Substitutions in a minibinder directed against a Synechococcus acyltransferase

The target was an acyltransferase from Synechococcus sp. BS56D.

Target sequence: MLFLTFSESLHLSMLSKALSSLNTLRIRLFSKVTVSYLRLLGADVCWTTLFYGPVSIIGDPANLSIGSHTKINHNVLINCTDLVSIGSYVTISSGVTLHTSTYQTFRVHVSAPIRIQSHVWIASSAVILPGVSIGTHSIVGALSLVTSSTPPNTVSFGSPARTIREIDSSWFNL

Starting binder sequence: SAFDKLSEKGKIAIRLIFRVLEKTAKDLQRARRRYKNGDKEAKDEIIATKEGIALLMIQIWGVSGSEELIRAGLELLALYA

Backbone model:
């Protein structure tokens, strides 16, 4: 059992803050390397896009565009067999999957673009199917299966996802 | 030239890096104009884009170890200053 003096406790608190700052810098550097890599592969990704962790890209990265100040969390899968357009100020939470292609039956392969408009929040582990557009200022609930496009300014939730209400400006507190 | 002395993989990498560097320099030029014209959100874009440029210059050094290619990158950036 370790007992810490007041001075040792203060130094550990300062060390914890310093280590947190270094981890933030490490994440920012990782994110810049990810942006550089995607741009080298032909993707149109803004330098203000923040990647908190690895992202899996399937298909052609040249089909991917990501707008400014968008945040991509851990373990996101982006299938770019067709166009994937992600706007500005979007948050894509951990484990979200974007599928521009799928098999409807054993021998039928479907592909269609995905469009995530600006100011959208897609919560953890939601699944977006081919051809879906998510309207601006909308929220997709966690674990939702989005089979159809959603209007702007809405909350959609469930498997399959349904629009359950409109969002007023108080949600975004502009 | 330093470029001609690179391996085939090194030549491909340097060409790609310079292509992205030029596009990034144009991004910085546009962001600076937006900021000068009153769009204060462009400040974050300027900072982030400068960080991207620094990384691309580090990548030029990592692939080539060449001061000649670093200077060429700086000259490219100067065209869009």
């Amino acid at each position: 059992m370790l007992f810490l003096t007041f001075s040792e406790s203060l130094h550990l608190s300062m060390l914890s803050k310093a280590l947190s700052s270094l981890n933030t810098l490490r994440i920012r550097l990782f994110s810049k390397v990810t942006v550089s890599y995607l741009r080298l592969l032909g993707a149109d990704v803004c330098w203000t896009t923040l990647f908190y962790g690895p992202v899996s890209i399937i298909g052609d990265p040249a089909n991917l565009s990501i707008g400014s100040h968008t945040k991509i969390n851990h373990n996101v899968l982006i299938n770019c067999t067709d166009l994937v357009s992600i706007g500005s100020y979007v948050t894509i939470s951990s484990g979200v999957t974007l599928h521009t292609s799928t098999y409807q039956t054993f021998r039928v392969h479907v592909s269609a673009p995905i469009r995530i408009q600006s100011h959208v929040w897609i919560a953890s582990s939601a699944v977006i199917l081919p051809g879906v557009s998510i309207g601006t200022h909308s929220i997709v609930g966690a674990l939702s299966l989005v089979t159809s496009s959603t209007p702007p300014n809405t909350v959609s939730f469930g498997s399959p996802a349904r629009t359950i209400r409109e969002i007023d400006s108080s949600w975004f507190n502009l | 030239s330093a470029f001609d002395k690179l391996s085939e993989k090194g030549k491909i990498a340097i060409r790609l890096i310079f292509r992205v560097l030029e596009k990034t320099a144009k991004d910085l030029q546009r962001a600076r104009r937006r900021y000068k014209n009153g769009d204060k959100e462009a400040k974050d874009e300027i900072i982030a884009t400068k960080e991207g440029i620094a990384l691309l210059m580090i990548q030029i050094w990592g692939v080539s170890g060449s001061e000649e290619l670093i200077r060429a990158g700086l000259e490219l950036l100067a065209l869009y200053a």

All structures, and all judgements of whether a substitution strengthened, weakened or preserved binding, were computed rather than measured.

1. With A13L, T24S and Q59Y, the binder was predicted to form its complex far more readily. The starting design had no reliable placement on the target, whereas this variant did. Ser24, on the binder's first helix, hydrogen-bonded to target Arg39 and Trp47. Tyr59, on the second, hydrogen-bonded to target Ser36 and rested against Ser36 and Leu40, a dual role suited to an aromatic ring bearing a hydroxyl. Leu13 made no lasting contact. The three contributions could not be separated, and the variant became the baseline.

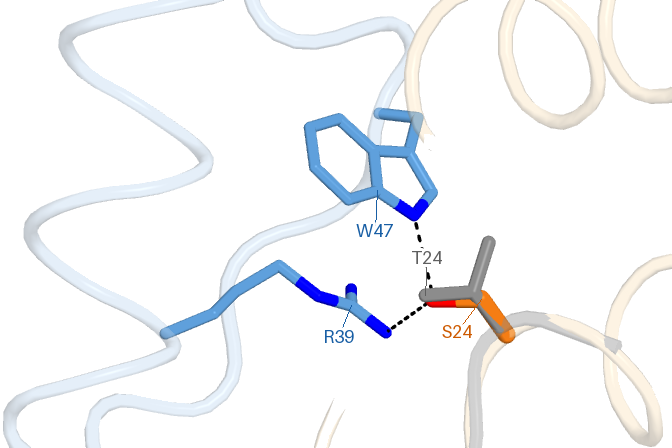
T24S beside target Arg39 and Trp47, with the old side chain in gray, the new one in orange and target residues in blue. These views use one predicted model apiece and draw its polar contacts as dashes; only those that persist from model to model count as bonds in the text.

2. L16I with T49Y was predicted to reduce affinity greatly. Binder Ile16 sat against target Leu40, which Leu16 had only grazed, and Tyr49 lay against target Trp47 as the threonine had. Elsewhere, binder Asp27 lost its salt bridge to target Arg39. The larger ring may have shifted the binder, although the contacts did not clearly account for so large a decline. The baseline was kept.

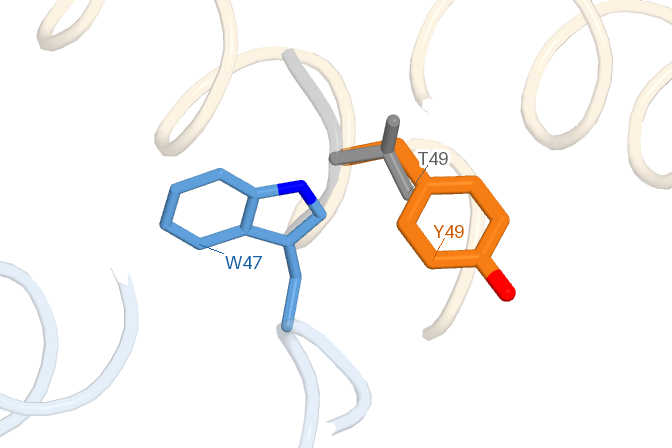
T49Y beside target Trp47.

3. E45W with G52S appeared in the modelling to impair binding severely, and no reliable placement remained. In the baseline's second helix, Glu45 had rested on target Thr48, while Gly52 lightly touched target Lys32 and Trp47. Both substitutions added bulk facing the target, so crowding was a plausible cause. Neither was retained.

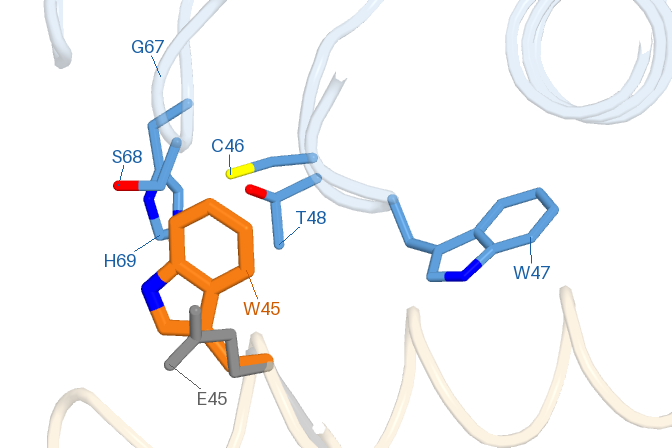
E45W, overlaid on the baseline pose, near target Trp47, Thr48 and His69.

4. After I14M and I58M, the complex was expected to form about as readily as before. Neither binder position, one in each of the first two helices, engaged the target consistently with either side chain. These hydrophobic exchanges were not carried forward.

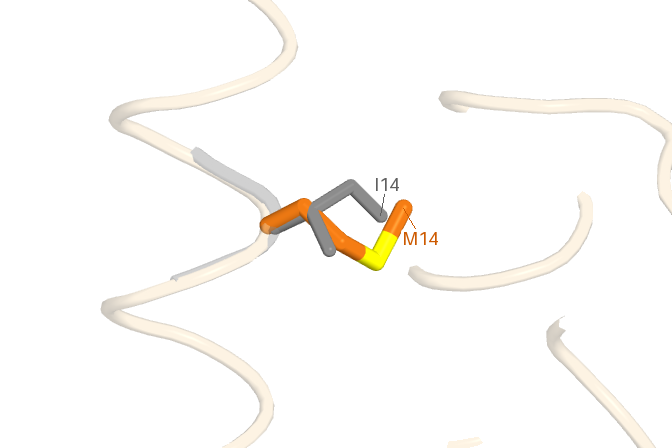
I14M, with no target residue near enough to be drawn.

5. The L16M and E41Q variant was computed to be roughly neutral for affinity. Binder Met16 made fuller contact with target Leu40 than the leucine had, and Gln41 only brushed target Tyr89, as Glu41 had. Neither the closer packing nor the removal of a charge brought an evident advantage, and the baseline stood.

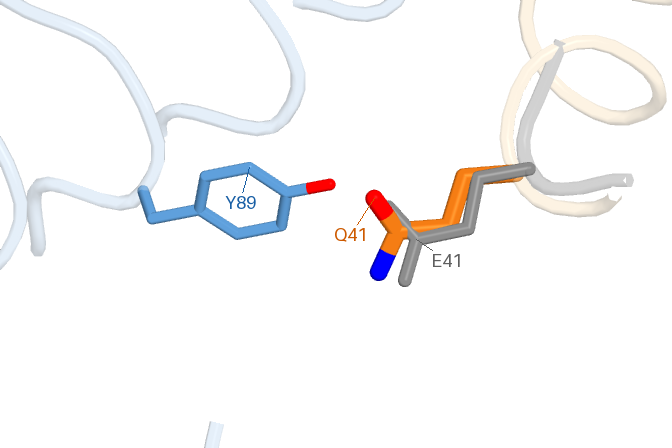
E41Q beside target Tyr89.

6. E51R, L55Q and Y59W together were predicted to weaken binding sharply, leaving no dependable pose. Binder Glu51 had formed salt bridges with target Arg28 and Lys32, so arginine would probably be repelled there. Glutamine put a polar group where Leu55 had lain against target Lys32 and Val33, and tryptophan lacked the hydroxyl that Tyr59 offered target Ser36. Any of these could have contributed, and all were discarded.

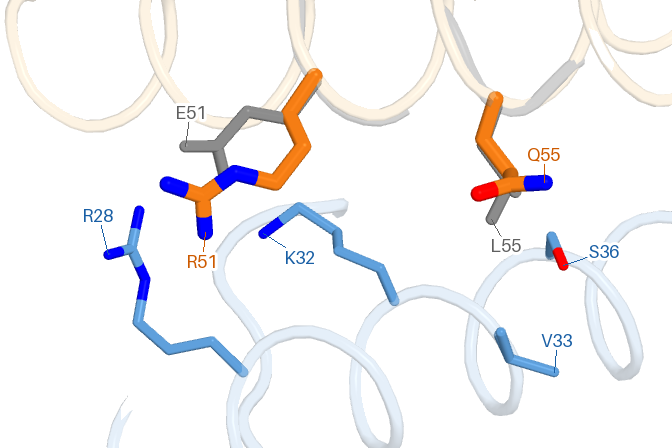
E51R and L55Q, overlaid on the baseline pose, near target Arg28, Lys32, Val33 and Ser36.

7. With E45Y, A48I and G52D, the modelled complex formed far less readily and had no well-defined arrangement. Binder Ala48 had fitted against target Trp47 and Thr48, flanked along the helix by Glu45 and Gly52. Enlarging all three probably prevented close approach to this target loop, even though aspartate might have complemented the nearby target Lys32. The baseline was unchanged.

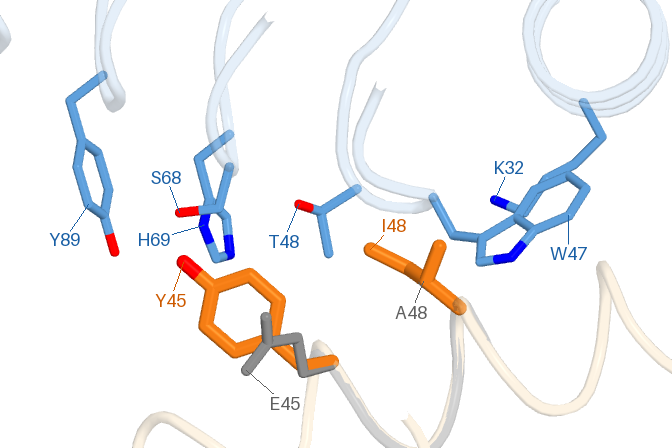
E45Y and A48I, overlaid on the baseline pose, near target Lys32, Trp47, Thr48 and Tyr89.

8. The combination of V20A, W61Y and G65Q lowered predicted affinity. Binder Val20 had nestled against target Arg39 and Leu40, which the shorter alanine scarcely reached. Binder positions 61 and 65 made no consistent target contact before or after. Lost packing was therefore the likeliest cause, apparently not offset by a new hydrogen bond from binder Arg19 to the backbone of target Leu40. The variant was set aside.

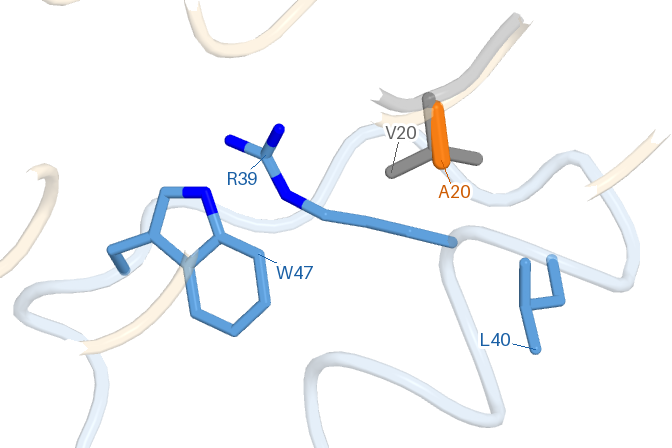
V20A beside target Arg39, Leu40 and Trp47.

9. R19L with L55I appeared, by computation, to impair binding. Binder position 19 had no stable contact in either form. Leu55 had packed against target Lys32 and Val33, whereas Ile55 only skimmed these and the neighbouring Leu29 and Ser36. Isoleucine branches closer to the backbone, and its shape probably fitted this helical surface less well. The baseline was retained.

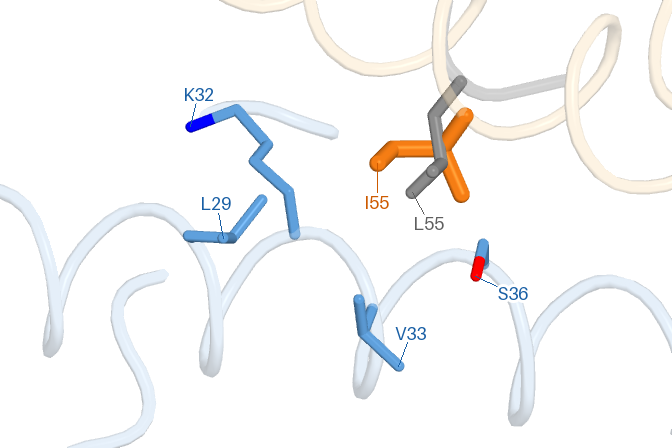
L55I among target Leu29, Lys32, Val33 and Ser36.

10. Given I17Y, S24T and G52M, the binder was predicted to associate far less readily, with no credible pose. The substitutions enlarged binder Ile17, which had rested on target Leu40, reversed the earlier change to the hydrogen-bonding Ser24, and put a long side chain in place of Gly52. Crowding was again plausible but could not be assigned to one site. None was kept.

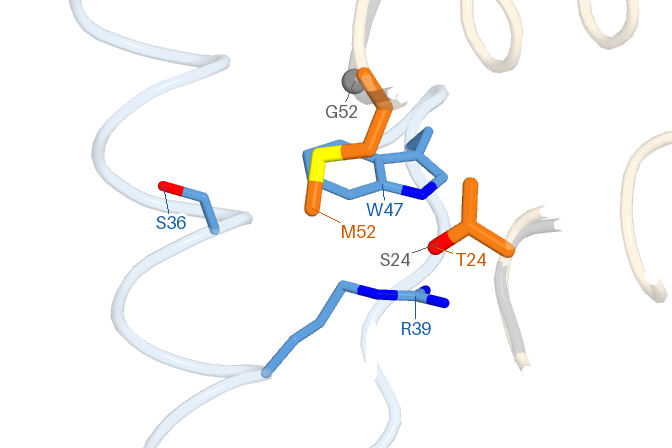
G52M and S24T, overlaid on the baseline pose, near target Ser36, Arg39 and Trp47.

11. The V20D and R71K variant was predicted to enhance affinity. Binder Asp20 gave up valine's contact with target Leu40, but still lay against target Arg39 and now formed a salt bridge with it, while binder Asp27 lost its own bridge to that arginine. Position 71, in the binder's third helix, had no persistent target contact. The gain thus probably came from a short acidic side chain supplying both packing and complementary charge. Both substitutions entered the new baseline.

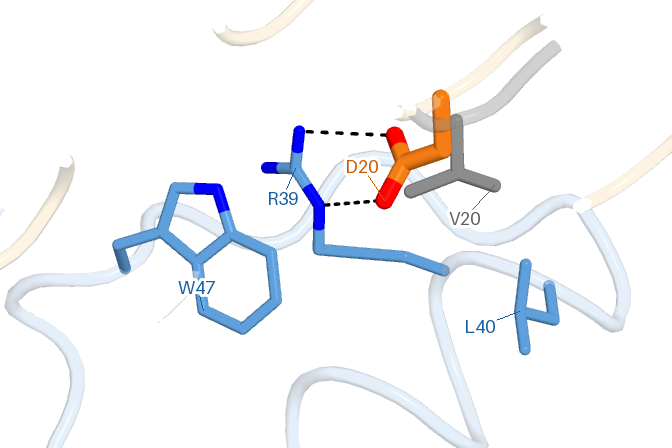
V20D beside target Arg39, Leu40 and Trp47.

12. D20E, E45L and L55F together appeared to impair modelled binding greatly. Binder Glu20 kept the salt bridge to target Arg39 and reached Leu40, Leu45 pressed more closely on target Thr48, and Phe55 added target Leu29 to its position's contacts. Binder Asp27 also regained its bridge to Arg39, and binder Lys23 no longer lay close to that like charge. These seemingly favorable contacts did not explain the result, and the variant was dropped.

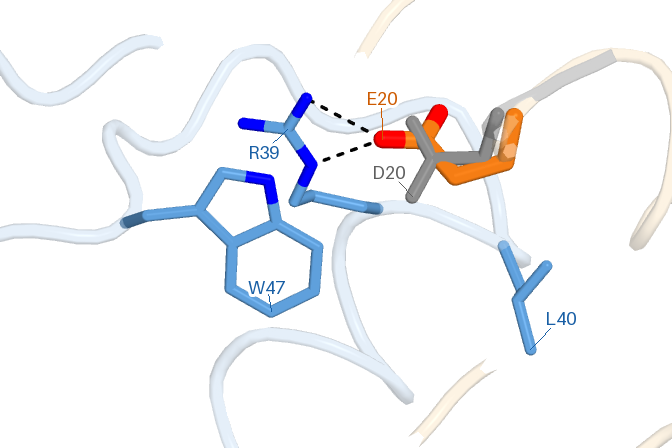
D20E beside target Arg39, Leu40 and Trp47.

13. With G10D and D20A, the complex was expected to form less readily. Binder position 10 made no lasting contact, while Ala20 lost both the packing and the salt bridge with target Arg39 and merely grazed Leu40. That loss apparently outweighed a restored bridge from binder Asp27 to Arg39, a hydrogen bond from binder Glu45 to target Thr48, and relief of the like-charge approach by binder Lys23. The baseline stood.

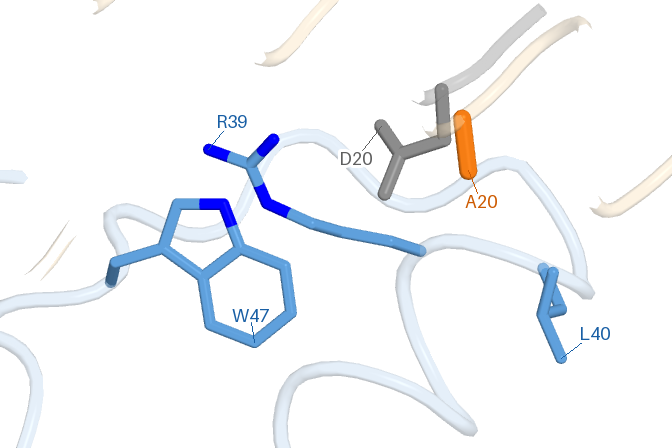
D20A beside target Arg39, Leu40 and Trp47.

14. L79K with A81D was essentially neutral for computed affinity. Both positions lay at the binder's C-terminal end and formed no regular contact with the target, so the new charges presumably had no partner there. They were not adopted.

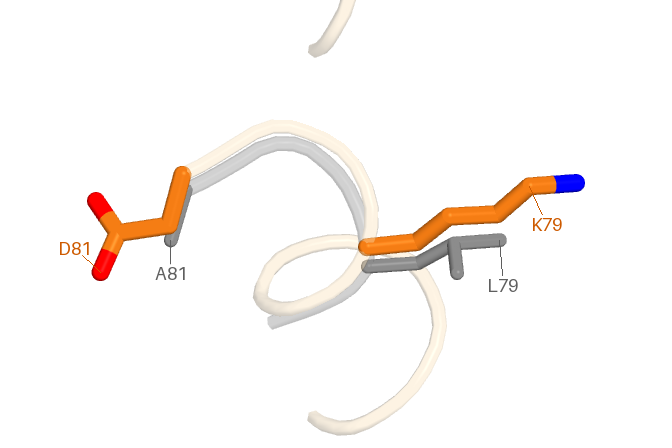
L79K and A81D, with no target residue within drawing range.

15. I17M with Y59M was predicted to impair binding. Binder Met17 preserved the packing against target Leu40, but Met59 lost the hydrogen bond to target Ser36 and made only glancing contact with Ser36 and Leu40. Removal of the tyrosine's ring and hydroxyl was the more likely cause, and the baseline was kept.

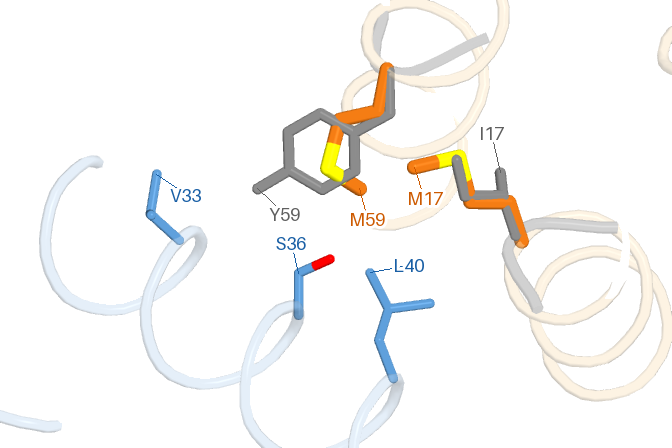
Y59M and I17M near target Val33, Ser36 and Leu40.

16. After S24A, E51L and L55F, the complex was computed to form far less readily, and the binder lacked a reliable placement. Alanine removed the hydroxyl of binder Ser24, which had bonded to target Arg39 and Trp47, and leucine removed the charge that paired Glu51 with target Arg28 and Lys32. Since Phe55 had permitted a pose in variant 12, these polar losses were the stronger suspects. The variant was discarded.

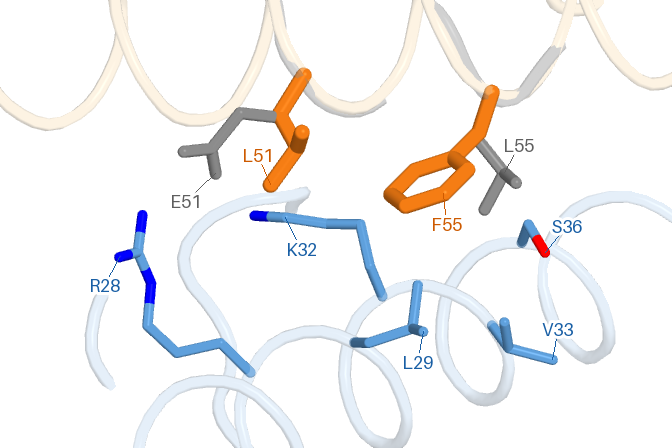
E51L and L55F, overlaid on the baseline pose, near target Arg28, Leu29, Lys32 and Val33.

17. The R33K and A72E variant left predicted affinity about the same. Neither binder site, in the first and third helices respectively, touched the target consistently before or after substitution. The baseline was unchanged.

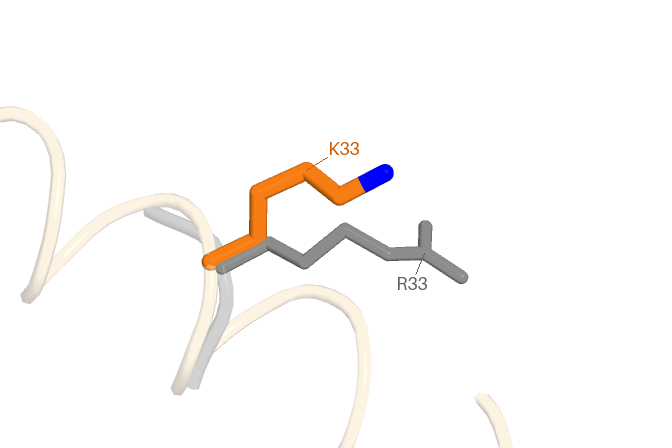
R33K, with no target residue close enough to be shown.

18. G10D with G62A appeared to have little effect on modelled binding and was not carried forward. Neither binder position held a contact with the target in either form. The tolerance of Asp10 here supported the inference that D20A had caused the decline in variant 13.

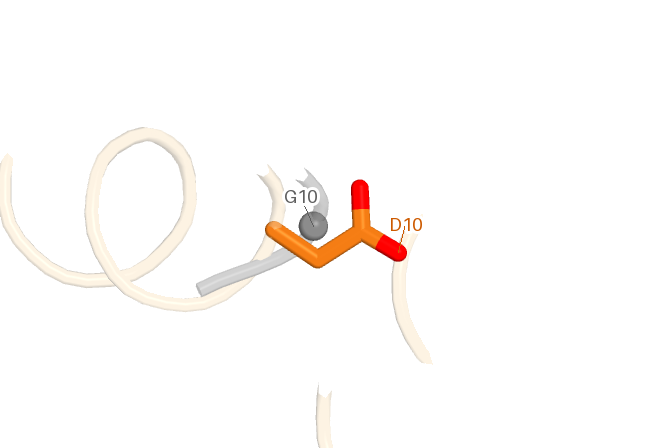
G10D, with no target residue near enough to appear.

The best design overall was variant 11, carrying A13L, V20D, T24S, Q59Y and R71K. It had a confidently modelled interface and was predicted to bind far better than the starting design.

Final binder sequence: SAFDKLSEKGKILIRLIFRDLEKSAKDLQRARRRYKNGDKEAKDEIIATKEGIALLMIYIWGVSGSEELIKAGLELLALYA

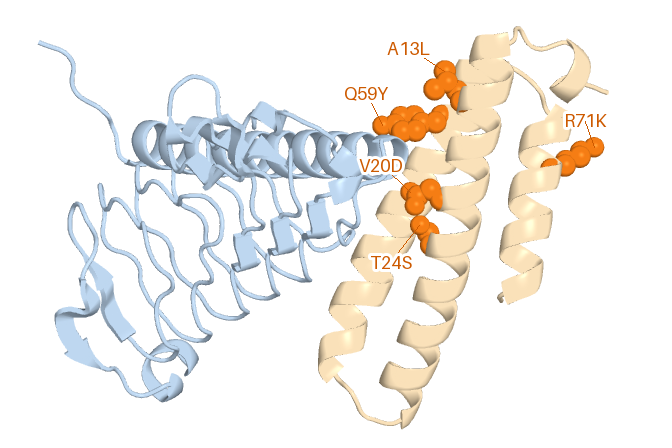
The whole final complex, with the target in pale blue, the binder in pale orange and side chains that differ from the start as orange spheres.

The predictions favored a binder that met the target's positive charges with acidic side chains: Asp20 against target Arg39, and Glu51 against target Arg28 and Lys32. Binder Lys23 paired with target Asp44, despite lying near Arg39. Hydrogen bonds came from the small Ser24 to target Arg39 and Trp47, from Glu41 to target Tyr89, and from Tyr59 to target Ser36. Hydrophobic packing was supplied by Ile17 and Tyr59 on target Leu40, by Leu55 on target Lys32 and Val33, and by Ala48, Thr49 and Leu56 around target Trp47.

The predictions disfavored alanine at binder position 20, loss of the acid at 51, replacement of Ser24, Leu55 or Tyr59, and added bulk at 45, 48, 49 or 52, although each was tested only alongside other substitutions. Changes confined to positions away from the interface made little computed difference, and additional contacts alone did not ensure stronger predicted binding.